An antibody Fv against a putative Se/S carrier protein-like domain

One glutamate stood out on a helix of our target, offering its carboxylate for hydrogen bonds right beside an exposed leucine. That target was the putative Se/S carrier protein-like domain-containing protein from the Terrabacteria group.

The target sequence: MDCYLLFSSNNDAMELFGEARAAGLPARVSPTPRQARACCGVALLVGSDDAAAVELLARERGIPLEGVAALPRQIDPYRDRYC

The starting antibody: VH: EVQLVESGGGLVQPGGSLRLSCAASGFTLNGFYINWVRQAPGKGLEWVGEIVKVKNILTTHYAESVKGRFTISRDDSKNSLYLQMNSLKTEDTAVYYCARLGYLSTLAENPENRESPWGQGTTVTVSS VL: DIVMTQTPLSLSVTPGQPASISCKSSQSLLGSDGISYLNWVLQKPGQSPQRLIYEGSNRDSGVPDRFSGSGSGTDFTLKISRVEAEDVGVYYCMQDYRLITFGQGTKLEIK

Predicted structure:
């Protein structure tokens, strides 16, 4: 049901969290799951139905995502980056 | 069967305006990048712009050659998108296609979301 | 902008013989997900374009297995193992890593 959005820096996680809240997308700050292979201790927890919207927002704002736990594909943090 | 069908092409004078339509069937627009691509007579394919919307996030991007003159919009009630072309120039003469190109990675697990239909094209001629 | 460069721009092939088309990108198209965001698109005479290959090497449904895509990063190749008359048209490489960019096209003709 829920997805963890993973980041290479805590600053990126907090930036996307702020952008998601500003856009009315529900997201929560969460400790990175220990099983995830992210380099930082902060992840965003979003519903699976919101993950695509947050991905699109991250691309538009130039905020790199490292990956998503609970999806089979990693997100390329630089694909379609527009800033 | 997923399909895209363009319409609205025609003859227009330089400086004029024209609106193209792209009707989608077999899928809903939400979550998909829809692109306008054009082909001048005897030339290759040239990307014009894209639109995508997921929930309340909508983005558009344009090729530099059309930025400020062309606008892509959509009407979800008609499952359609539009290319509004203003300040047309003779070099805008082309066949215009709409196509599903690109995809969001979080949606790509479903192979159907990676399908890439193209429309049949609609011809725009900008000539005095 | 990611620039896509195709070679050759024109190719004349005897039926039954192989054909090979090269595409080079100005930036790597290889994502951290291991996917190369490179596509091959064919436009047959009088028709709209249609995709043949996506993600570097995956054939679309209905595309004959004589078409194969290979390469990674910046260098990509489309091969046709045995050219048939129905294969005539213009072949474009297209990147979808950052926006959309097409190569110049390679016109394939039958000798």
């Amino acid at each position: 049901m829920d997805c963890y959005l993973l980041f290479s820096s805590n600053n990126d996680a907090m930036e996307l969290f702020g952008e998601a809240r500003a856009a009315g997308l529900p997201a929560r700050v969460s400790p990175t799951p220990r099983q995830a292979r992210a380099c930082c201790g902060v992840a965003l927890l979003v519903g699976s139905d919101d993950a695509a919207a947050v991905e699109l927002l991250a691309r538009e704002r130039g905020i790199p995502l490292e990956g998503v736990a609970a999806l089979p594909r990693q997100i390329d943090p630089y694909r379609d980056r527009y800033c | 069967e997923v399909q895209l069908v363009e319409s609205g092409g025609g003859l227009v004078q330089p400086g004029g305006s024209l609106r193209l339509s792209c009707a989608a069937s077999g899928f809903t627009l939400n979550g998909f990048y829809i692109n306008w691509v054009r082909q001048a007579p005897g030339k290759g394919l040239e990307w014009v712009g894209e639109i995508v919307k997921v929930k309340n996030i909508l983005t558009t991007h344009y090729a530099e050659s059309v930025k400020g003159r062309f606008t892509i919009s959509r009407d979800d009630s008609k499952n359609s998108l539009y290319l509004q072309m203003n300040s047309l120039k003779t070099e805008d003469t082309a066949v215009y296609y709409c196509a599903r190109l690109g995809y969001l990675s979080t949606l790509a697990e479903n192979p159907e979301n990676r399908e890439s239909p193209w429309g049949q094209g609609t011809t725009v001629t900008v000539s005095s | 902008d990611i620039v896509m460069t195709q070679t050759p721009l024109s190719l004349s092939v005897t039926p039954g013989q192989p054909a090979s088309i090269s595409c080079k990108s100005s930036q790597s198209l290889l994502g951290s997900d291991g996917i190369s965001y490179l596509n091959w698109v064919l436009q047959k005479p009088g028709q709209s374009p249609q995709r043949l290959i996506y993600e570097g090497s995956n054939r679309d449904s209905g595309v004959p297995d004589r078409f194969s895509g290979s390469g990674s990063g910046t260098d990509f190749t489309l091969k046709i193992s045995r050219v048939e008359a129905e294969d005539v048209g213009v072949y474009y490489c297209m990147q979808d890593y950052r926006l959309i960019t097409f190569g110049q096209g390679t016109k394939l003709e039958i000798k």

Residues are numbered sequentially along each chain, not by an antibody scheme. Every structure and outcome here was computed, and none was measured in an assay.

The glutamate, Glu55, accepted hydrogen bonds from the antibody's CDR-H3, while the leucine, Leu56, lay between that loop and CDR-H2. Each step mutated the parent sequence, meaning the best design up to then, and mutations were carried forward only where I say so.

1. We began with light-chain Gly31Asp and Asp33Trp, at CDR-L1 positions with no lasting target contact. Predicted binding was essentially unchanged. The pose shifted and the tryptophan reached target Val68, but this added nonpolar contact apparently brought no net benefit.

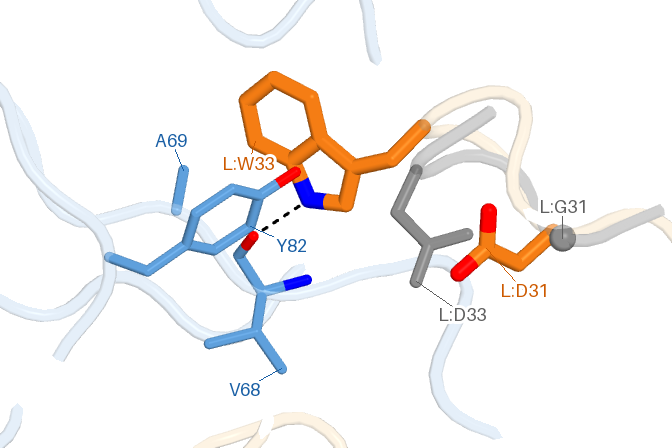
Light-chain Gly31Asp and Asp33Trp near target Val68, Ala69 and Tyr82, with old side chains gray, new ones orange and target residues blue. Each close-up shows one of several predicted models, with close polar atoms joined by dashes; the text follows the consensus of the predictions, so the two can differ.

2. Heavy-chain Leu104Asp replaced a CDR-H3 leucine that rested against target Glu55, Leu56 and Arg59. The calculation strongly disfavored it. No reliable pose emerged, probably because aspartate both removed nonpolar cover from Leu56 and brought a negative charge toward Glu55.

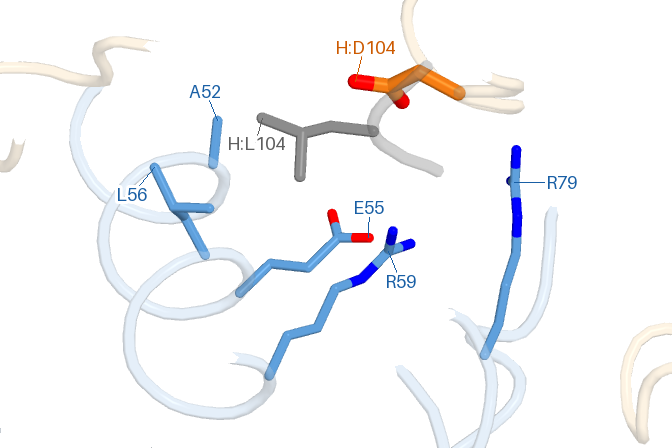
Heavy-chain Leu104Asp beside target Glu55, Leu56 and Arg59.

3. Heavy-chain Tyr33Asn changed a CDR-H1 residue that only grazed target Leu56 and Arg59. Predicted binding was far weaker, and the complex could not be placed confidently. Such faint contacts hardly explained the loss, though the ring may have braced neighboring loops.

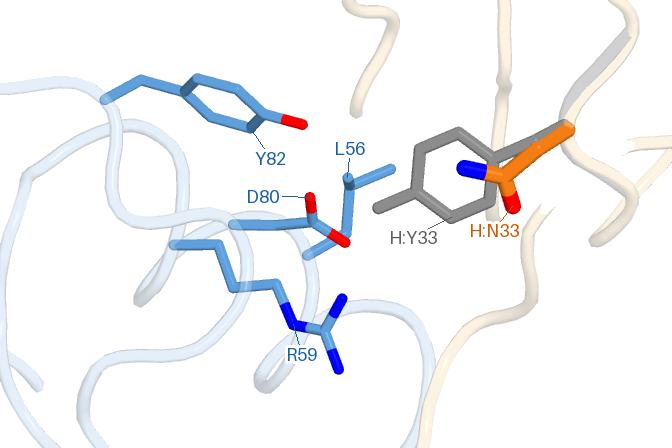
Heavy-chain Tyr33Asn near target Leu56 and Arg59.

4. Next came heavy-chain Tyr103Glu and Ser105Tyr in CDR-H3. The original tyrosine lay against target Arg79, and the serine's backbone hydrogen-bonded to Glu55. The pair underperformed in silico, leaving the pose uncertain. Extra negative charge near an acidic helix or extra bulk in the loop could have been responsible.

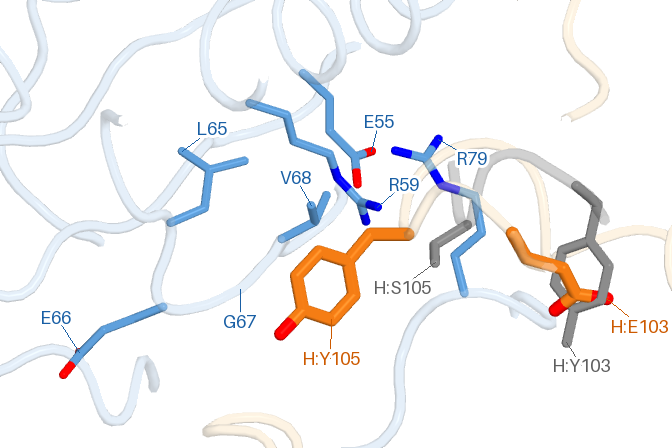
Heavy-chain Tyr103Glu and Ser105Tyr with target Glu55, Arg59, Val68 and Arg79.

5. This step combined heavy-chain Val54Gln, Tyr103Glu and Glu109Tyr with light-chain Arg98Lys. Val54 touched target Ala52, Ala53 and Leu56, Tyr103 touched Arg79, and the other two had no steady partner. The set was predicted to impair binding severely and gave no dependable pose. Polar glutamine plausibly suited the nonpolar patch poorly, but its effect was not isolated.

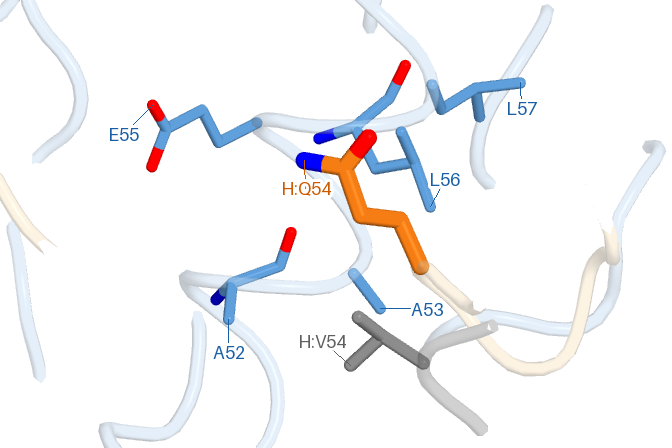
Heavy-chain Val54Gln facing target Ala52, Ala53 and Leu56.

6. Heavy-chain Ile57Met, Tyr103Val and Thr106Lys came with light-chain Tyr37Phe, which altered a noncontacting residue. Ile57 sat among target Leu25, Leu56 and Leu57, Tyr103 met Arg79, and Thr106 touched Ala51 and Val68 while hydrogen-bonding to Glu55 through backbone and hydroxyl. Predicted binding was weaker, with no trustworthy pose. Although lysine complements glutamate in charge, it may have been too long for the threonine's niche.

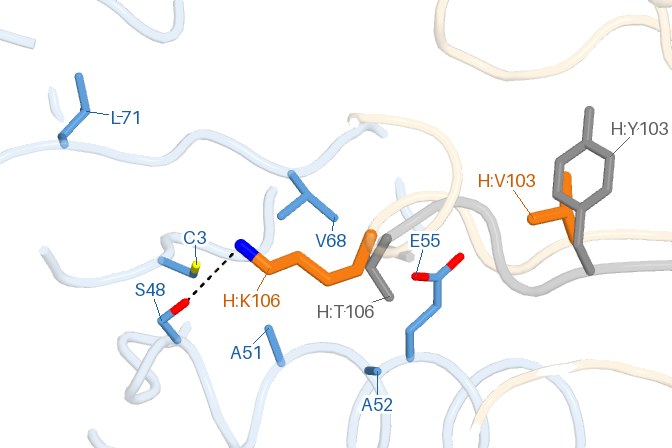
Heavy-chain Thr106Lys and Tyr103Val with target Ala51, Glu55 and Val68.

7. Light-chain Tyr97Leu exchanged a CDR-L3 residue that had no lasting target contact. It was predicted to improve binding greatly and entered the parent sequence. The leucine made no steady contact either, but the pose shifted. Heavy-chain Ser105 gained a side-chain hydrogen bond to target Glu55, and the backbone of heavy-chain Tyr103 gained one to Arg59. Meanwhile, heavy-chain Ile57 and Thr59 lost touch with target Leu57 and Leu56, respectively, and heavy-chain Glu50 approached the like charge of target Glu60. The benefit was presumably indirect, with the smaller side chain letting CDR-H3 settle better against the helix.

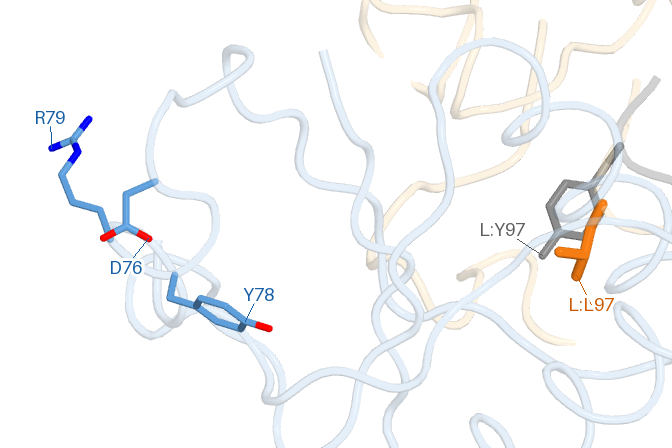
Light-chain Tyr97Leu with target Asp76, Tyr78 and Arg79.

8. Heavy-chain Tyr33Thr and Ile57Leu altered the ring that brushed target Leu56 and Arg59 and the isoleucine that touched Leu25 and Leu56. The variant underperformed badly in silico and found no convincing pose. Given step 3, losing the ring may have been enough, so the leucine could not be judged separately.

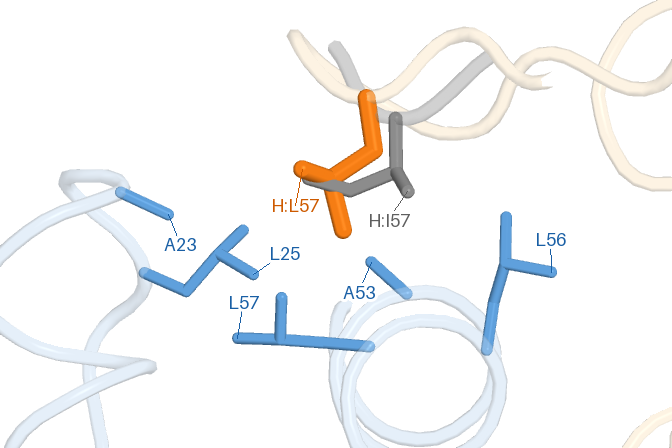
Heavy-chain Ile57Leu among target Leu25, Leu56 and Leu57.

9. Heavy-chain Glu109Tyr was then tried alone, at a CDR-H3 position without a steady target partner. The calculation was indifferent to it. Tyrosine found no partner either, and its neutrality here suggested that the loss in step 5 came from the other mutations.

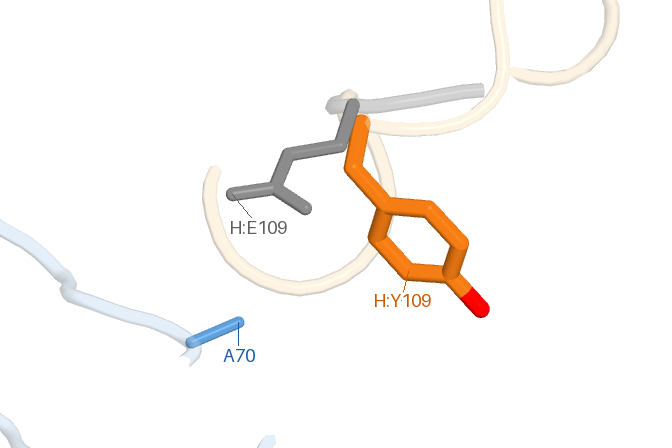
Heavy-chain Glu109Tyr with target Ala70.

10. Heavy-chain Tyr33Pro and Val54Pro replaced the tyrosine skimming target Leu56 and Arg59 and the valine covering Ala52, Ala53 and Leu56. Predicted binding was much weaker, and the pose was unresolved. Proline restricts the backbone and lacks an amide hydrogen, so loop distortion may have compounded the loss of the ring.

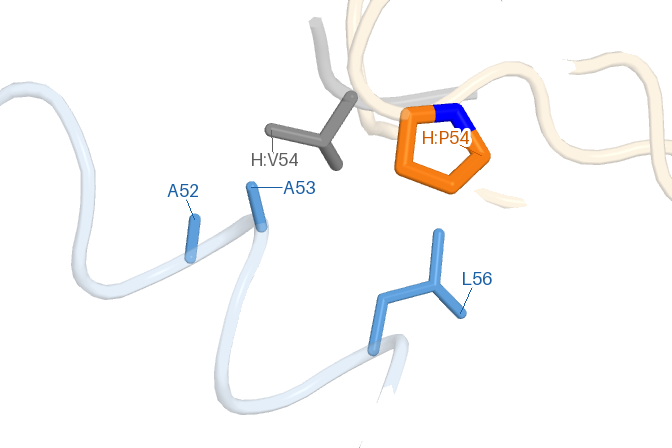
Heavy-chain Val54Pro beside target Ala52, Ala53 and Leu56.

11. Here heavy-chain Asn56Gly, Ser105Arg and Thr106Ser joined light-chain Ser32Arg. Asn56 and Ser32 hydrogen-bonded to the target backbone at Ala23 and Leu65, respectively, while Ser105 and Thr106 held Glu55. The combination was disfavored by the calculation. Heavy-chain Arg105 kept only the backbone bond to Glu55 but reached Val68, and Ser106 kept its bonds but lost Val68. Light-chain Arg32 traded Leu65 for target Ser8 and Pro64. Heavy-chain Gly56 made no steady contact, and its neighbor Ile57 lost target Leu25. Thinner packing in both heavy-chain loops probably outweighed the gains.

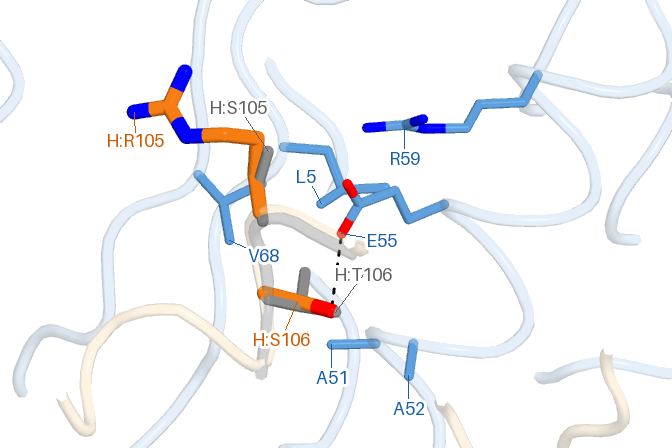
Heavy-chain Ser105Arg and Thr106Ser near target Ala51, Glu55 and Val68.

12. Heavy-chain Tyr103Pro was paired with light-chain Ser32Arg. The tyrosine's backbone bonded to target Arg59, and the serine to the backbone of Leu65. Together they were predicted to impair binding sharply. No credible pose remained to inspect, but proline may have bent CDR-H3 away from the helix, and the arginine may also have cost something.

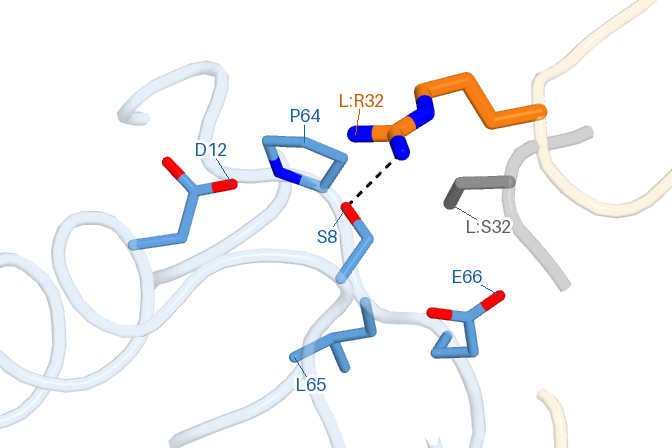
Light-chain Ser32Arg near target Ser8, Pro64 and Leu65.

13. Heavy-chain Lys55Tyr and Ile57Asn accompanied light-chain Ser32Tyr and Asp33Lys. Lys55 formed a salt bridge with target Asp50, Ile57 touched Leu25 and Leu56, Ser32 bonded to Leu65, and Asp33 brushed Leu65 and Glu66. The calculation heavily disfavored the set and settled on no pose. Removing a charge pair while putting an amide among leucines offered a likely explanation.

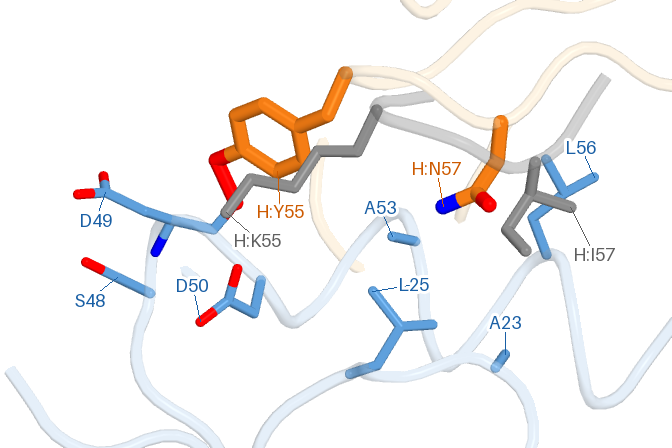
Heavy-chain Lys55Tyr and Ile57Asn with target Leu25, Asp50 and Leu56.

14. Heavy-chain Asn56Arg, Ile57Leu and Thr106Asp came with light-chain Ser32Thr. On the target, the asparagine engaged Ala23, the isoleucine Leu25 and Leu56, the threonine Ala51, Glu55 and Val68, and the serine Leu65. Predicted binding was far weaker, without a reliable pose. Aspartate was my main suspect, since it replaced a hydrogen-bond donor to Glu55 with a repelling charge.

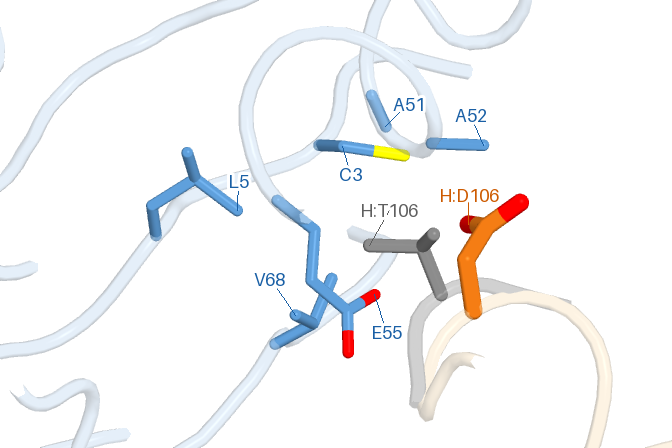
Heavy-chain Thr106Asp beside target Ala51, Glu55 and Val68.

15. Heavy-chain Tyr33Arg, Ile57Tyr, Ser105Asn and Glu109Asp changed the ring near target Arg59, the isoleucine against Leu25 and Leu56, the serine bonded to Glu55, and a noncontacting glutamate. This variant underperformed by a wide margin in silico, and its placement was uncertain. The ring was again missing from position 33, and tyrosine at 57 may have crowded the target's leucines.

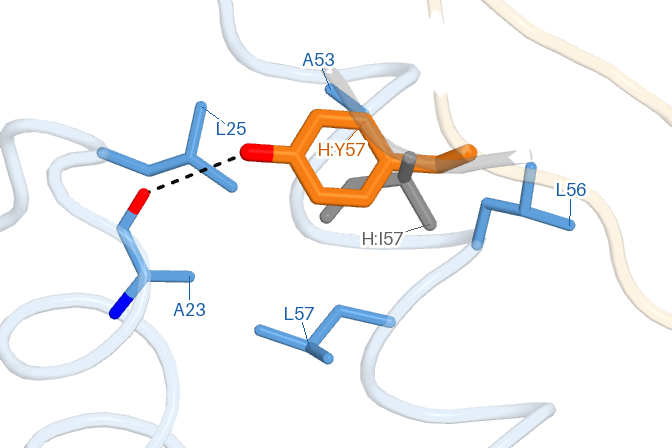
Heavy-chain Ile57Tyr among target Leu25, Leu56 and Leu57.

16. Heavy-chain Asn56Tyr and Ser105Arg were combined with light-chain Leu29Arg and Leu30Arg. The asparagine bonded to target Ala23 and the serine to Glu55, while neither leucine had a steady partner. Predicted binding was stronger, and all four mutations entered the parent sequence. Heavy-chain Tyr56 hydrogen-bonded to the backbone of target Ala23 and Gly24 and lay against Ala23 and Leu25. Heavy-chain Arg105 kept the backbone bond to Glu55 and touched Val68, whereas the light-chain arginines made no lasting contact. Since Ser105Arg also appeared in the disfavored step 11, the tyrosine was a plausible contributor, though no variant isolated it.

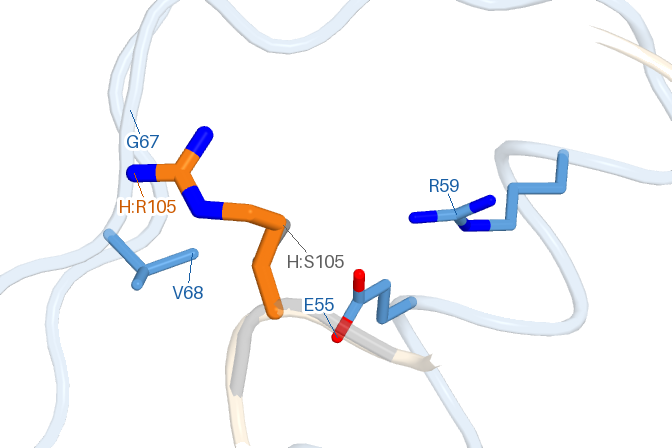
Heavy-chain Ser105Arg with target Glu55, Arg59, Gly67 and Val68.

17. Heavy-chain Leu29Ile and Arg105Phe replaced a noncontacting CDR-H1 leucine and the arginine that met target Glu55 and Val68. The pair was strongly disfavored by the calculation. Phenylalanine kept the backbone bond and pressed against Glu55, Gly67 and Val68, while heavy-chain Tyr33 and Lys55 gained hydrogen bonds to target Arg59 and Asp49. Heavy-chain Tyr56, however, lost Gly24 and Leu25. These mixed changes did not explain so large a drop. Losing positive charge near Glu55, or disturbing the interior of CDR-H1, might have mattered.

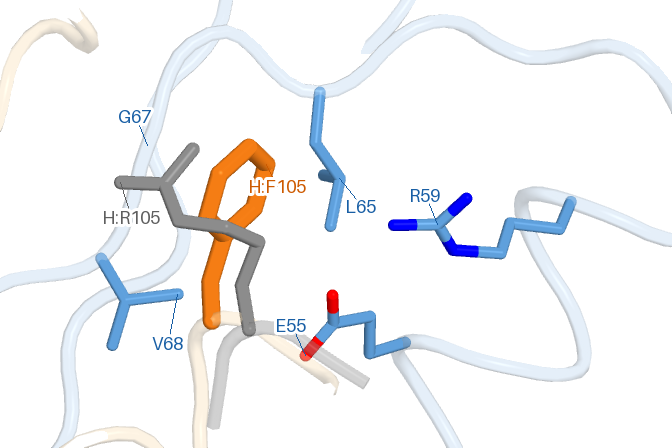
Heavy-chain Arg105Phe near target Glu55, Gly67 and Val68.

18. Heavy-chain Gly102Gln and Leu104Phe changed a CDR-H3 glycine without steady contacts and the leucine against target Glu55, Leu56 and Arg59. The variant outperformed the parent sequence in silico and replaced it. Phenylalanine kept those partners and added Ala52, while glutamine found none. Elsewhere, heavy-chain Tyr33 hydrogen-bonded to target Arg59, heavy-chain Ile57 regained Leu57, and light-chain Asp33 settled against Glu66. The larger ring probably covered the helix more fully, although glutamine may have helped by shaping the loop.

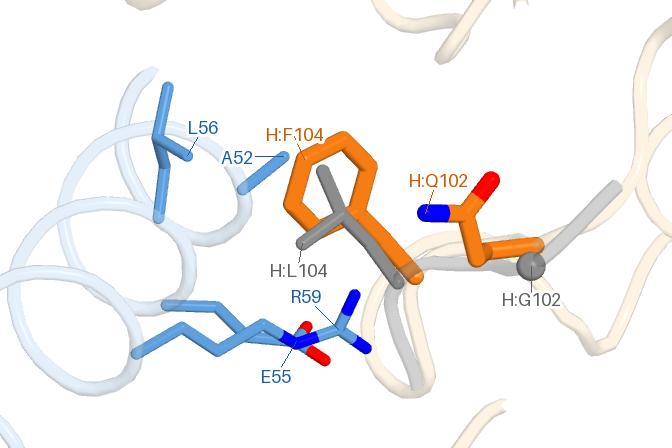
Heavy-chain Gly102Gln and Leu104Phe with target Ala52, Glu55, Leu56 and Arg59.

That variant was the best overall, with a confidently modelled interface and far stronger predicted binding than the start. It carried heavy-chain Asn56Tyr, Gly102Gln, Leu104Phe and Ser105Arg, plus light-chain Leu29Arg, Leu30Arg and Tyr97Leu.

The final antibody: VH: EVQLVESGGGLVQPGGSLRLSCAASGFTLNGFYINWVRQAPGKGLEWVGEIVKVKYILTTHYAESVKGRFTISRDDSKNSLYLQMNSLKTEDTAVYYCARLQYFRTLAENPENRESPWGQGTTVTVSS VL: DIVMTQTPLSLSVTPGQPASISCKSSQSRRGSDGISYLNWVLQKPGQSPQRLIYEGSNRDSGVPDRFSGSGSGTDFTLKISRVEAEDVGVYYCMQDLRLITFGQGTKLEIK

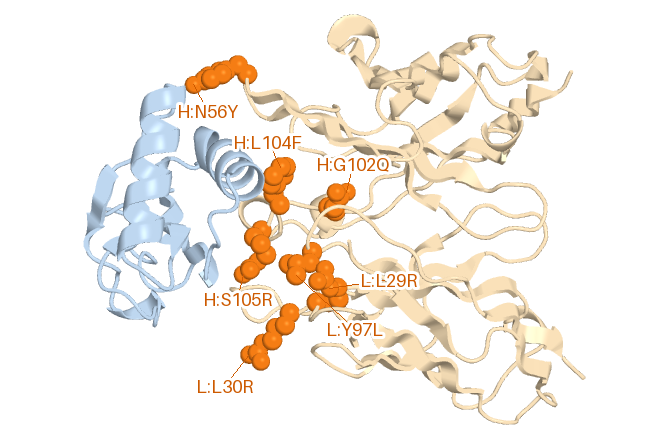
The whole final complex, with the target pale blue, the antibody pale orange and side chains that differ from the start as orange spheres.

So what did this target want? Around its Glu55, the predictions favored backbone hydrogen bonds from heavy-chain positions 105 and 106, with arginine or serine at 105 and a threonine supplying both hydroxyl and methyl at 106. Around its Leu56, they favored nonpolar heavy-chain side chains: valines at 52 and 54, isoleucine at 57, and phenylalanine or leucine at 104. At the rim, the preferred model used heavy-chain Tyr33 for target Arg59, Lys55 for Asp50, His61 for Glu60, and Tyr56 for Ala23 through Leu25. Light-chain Ser32 held the target backbone at Leu65, and light-chain Leu97 was favored without any steady contact.

The calculations argued most directly against aspartate at heavy-chain 104 and against giving up heavy-chain Tyr33. Less certainly, because those mutations came in groups, they disfavored prolines in the contacting loops, polar residues at heavy-chain 54 and 57, and either charge at heavy-chain 106.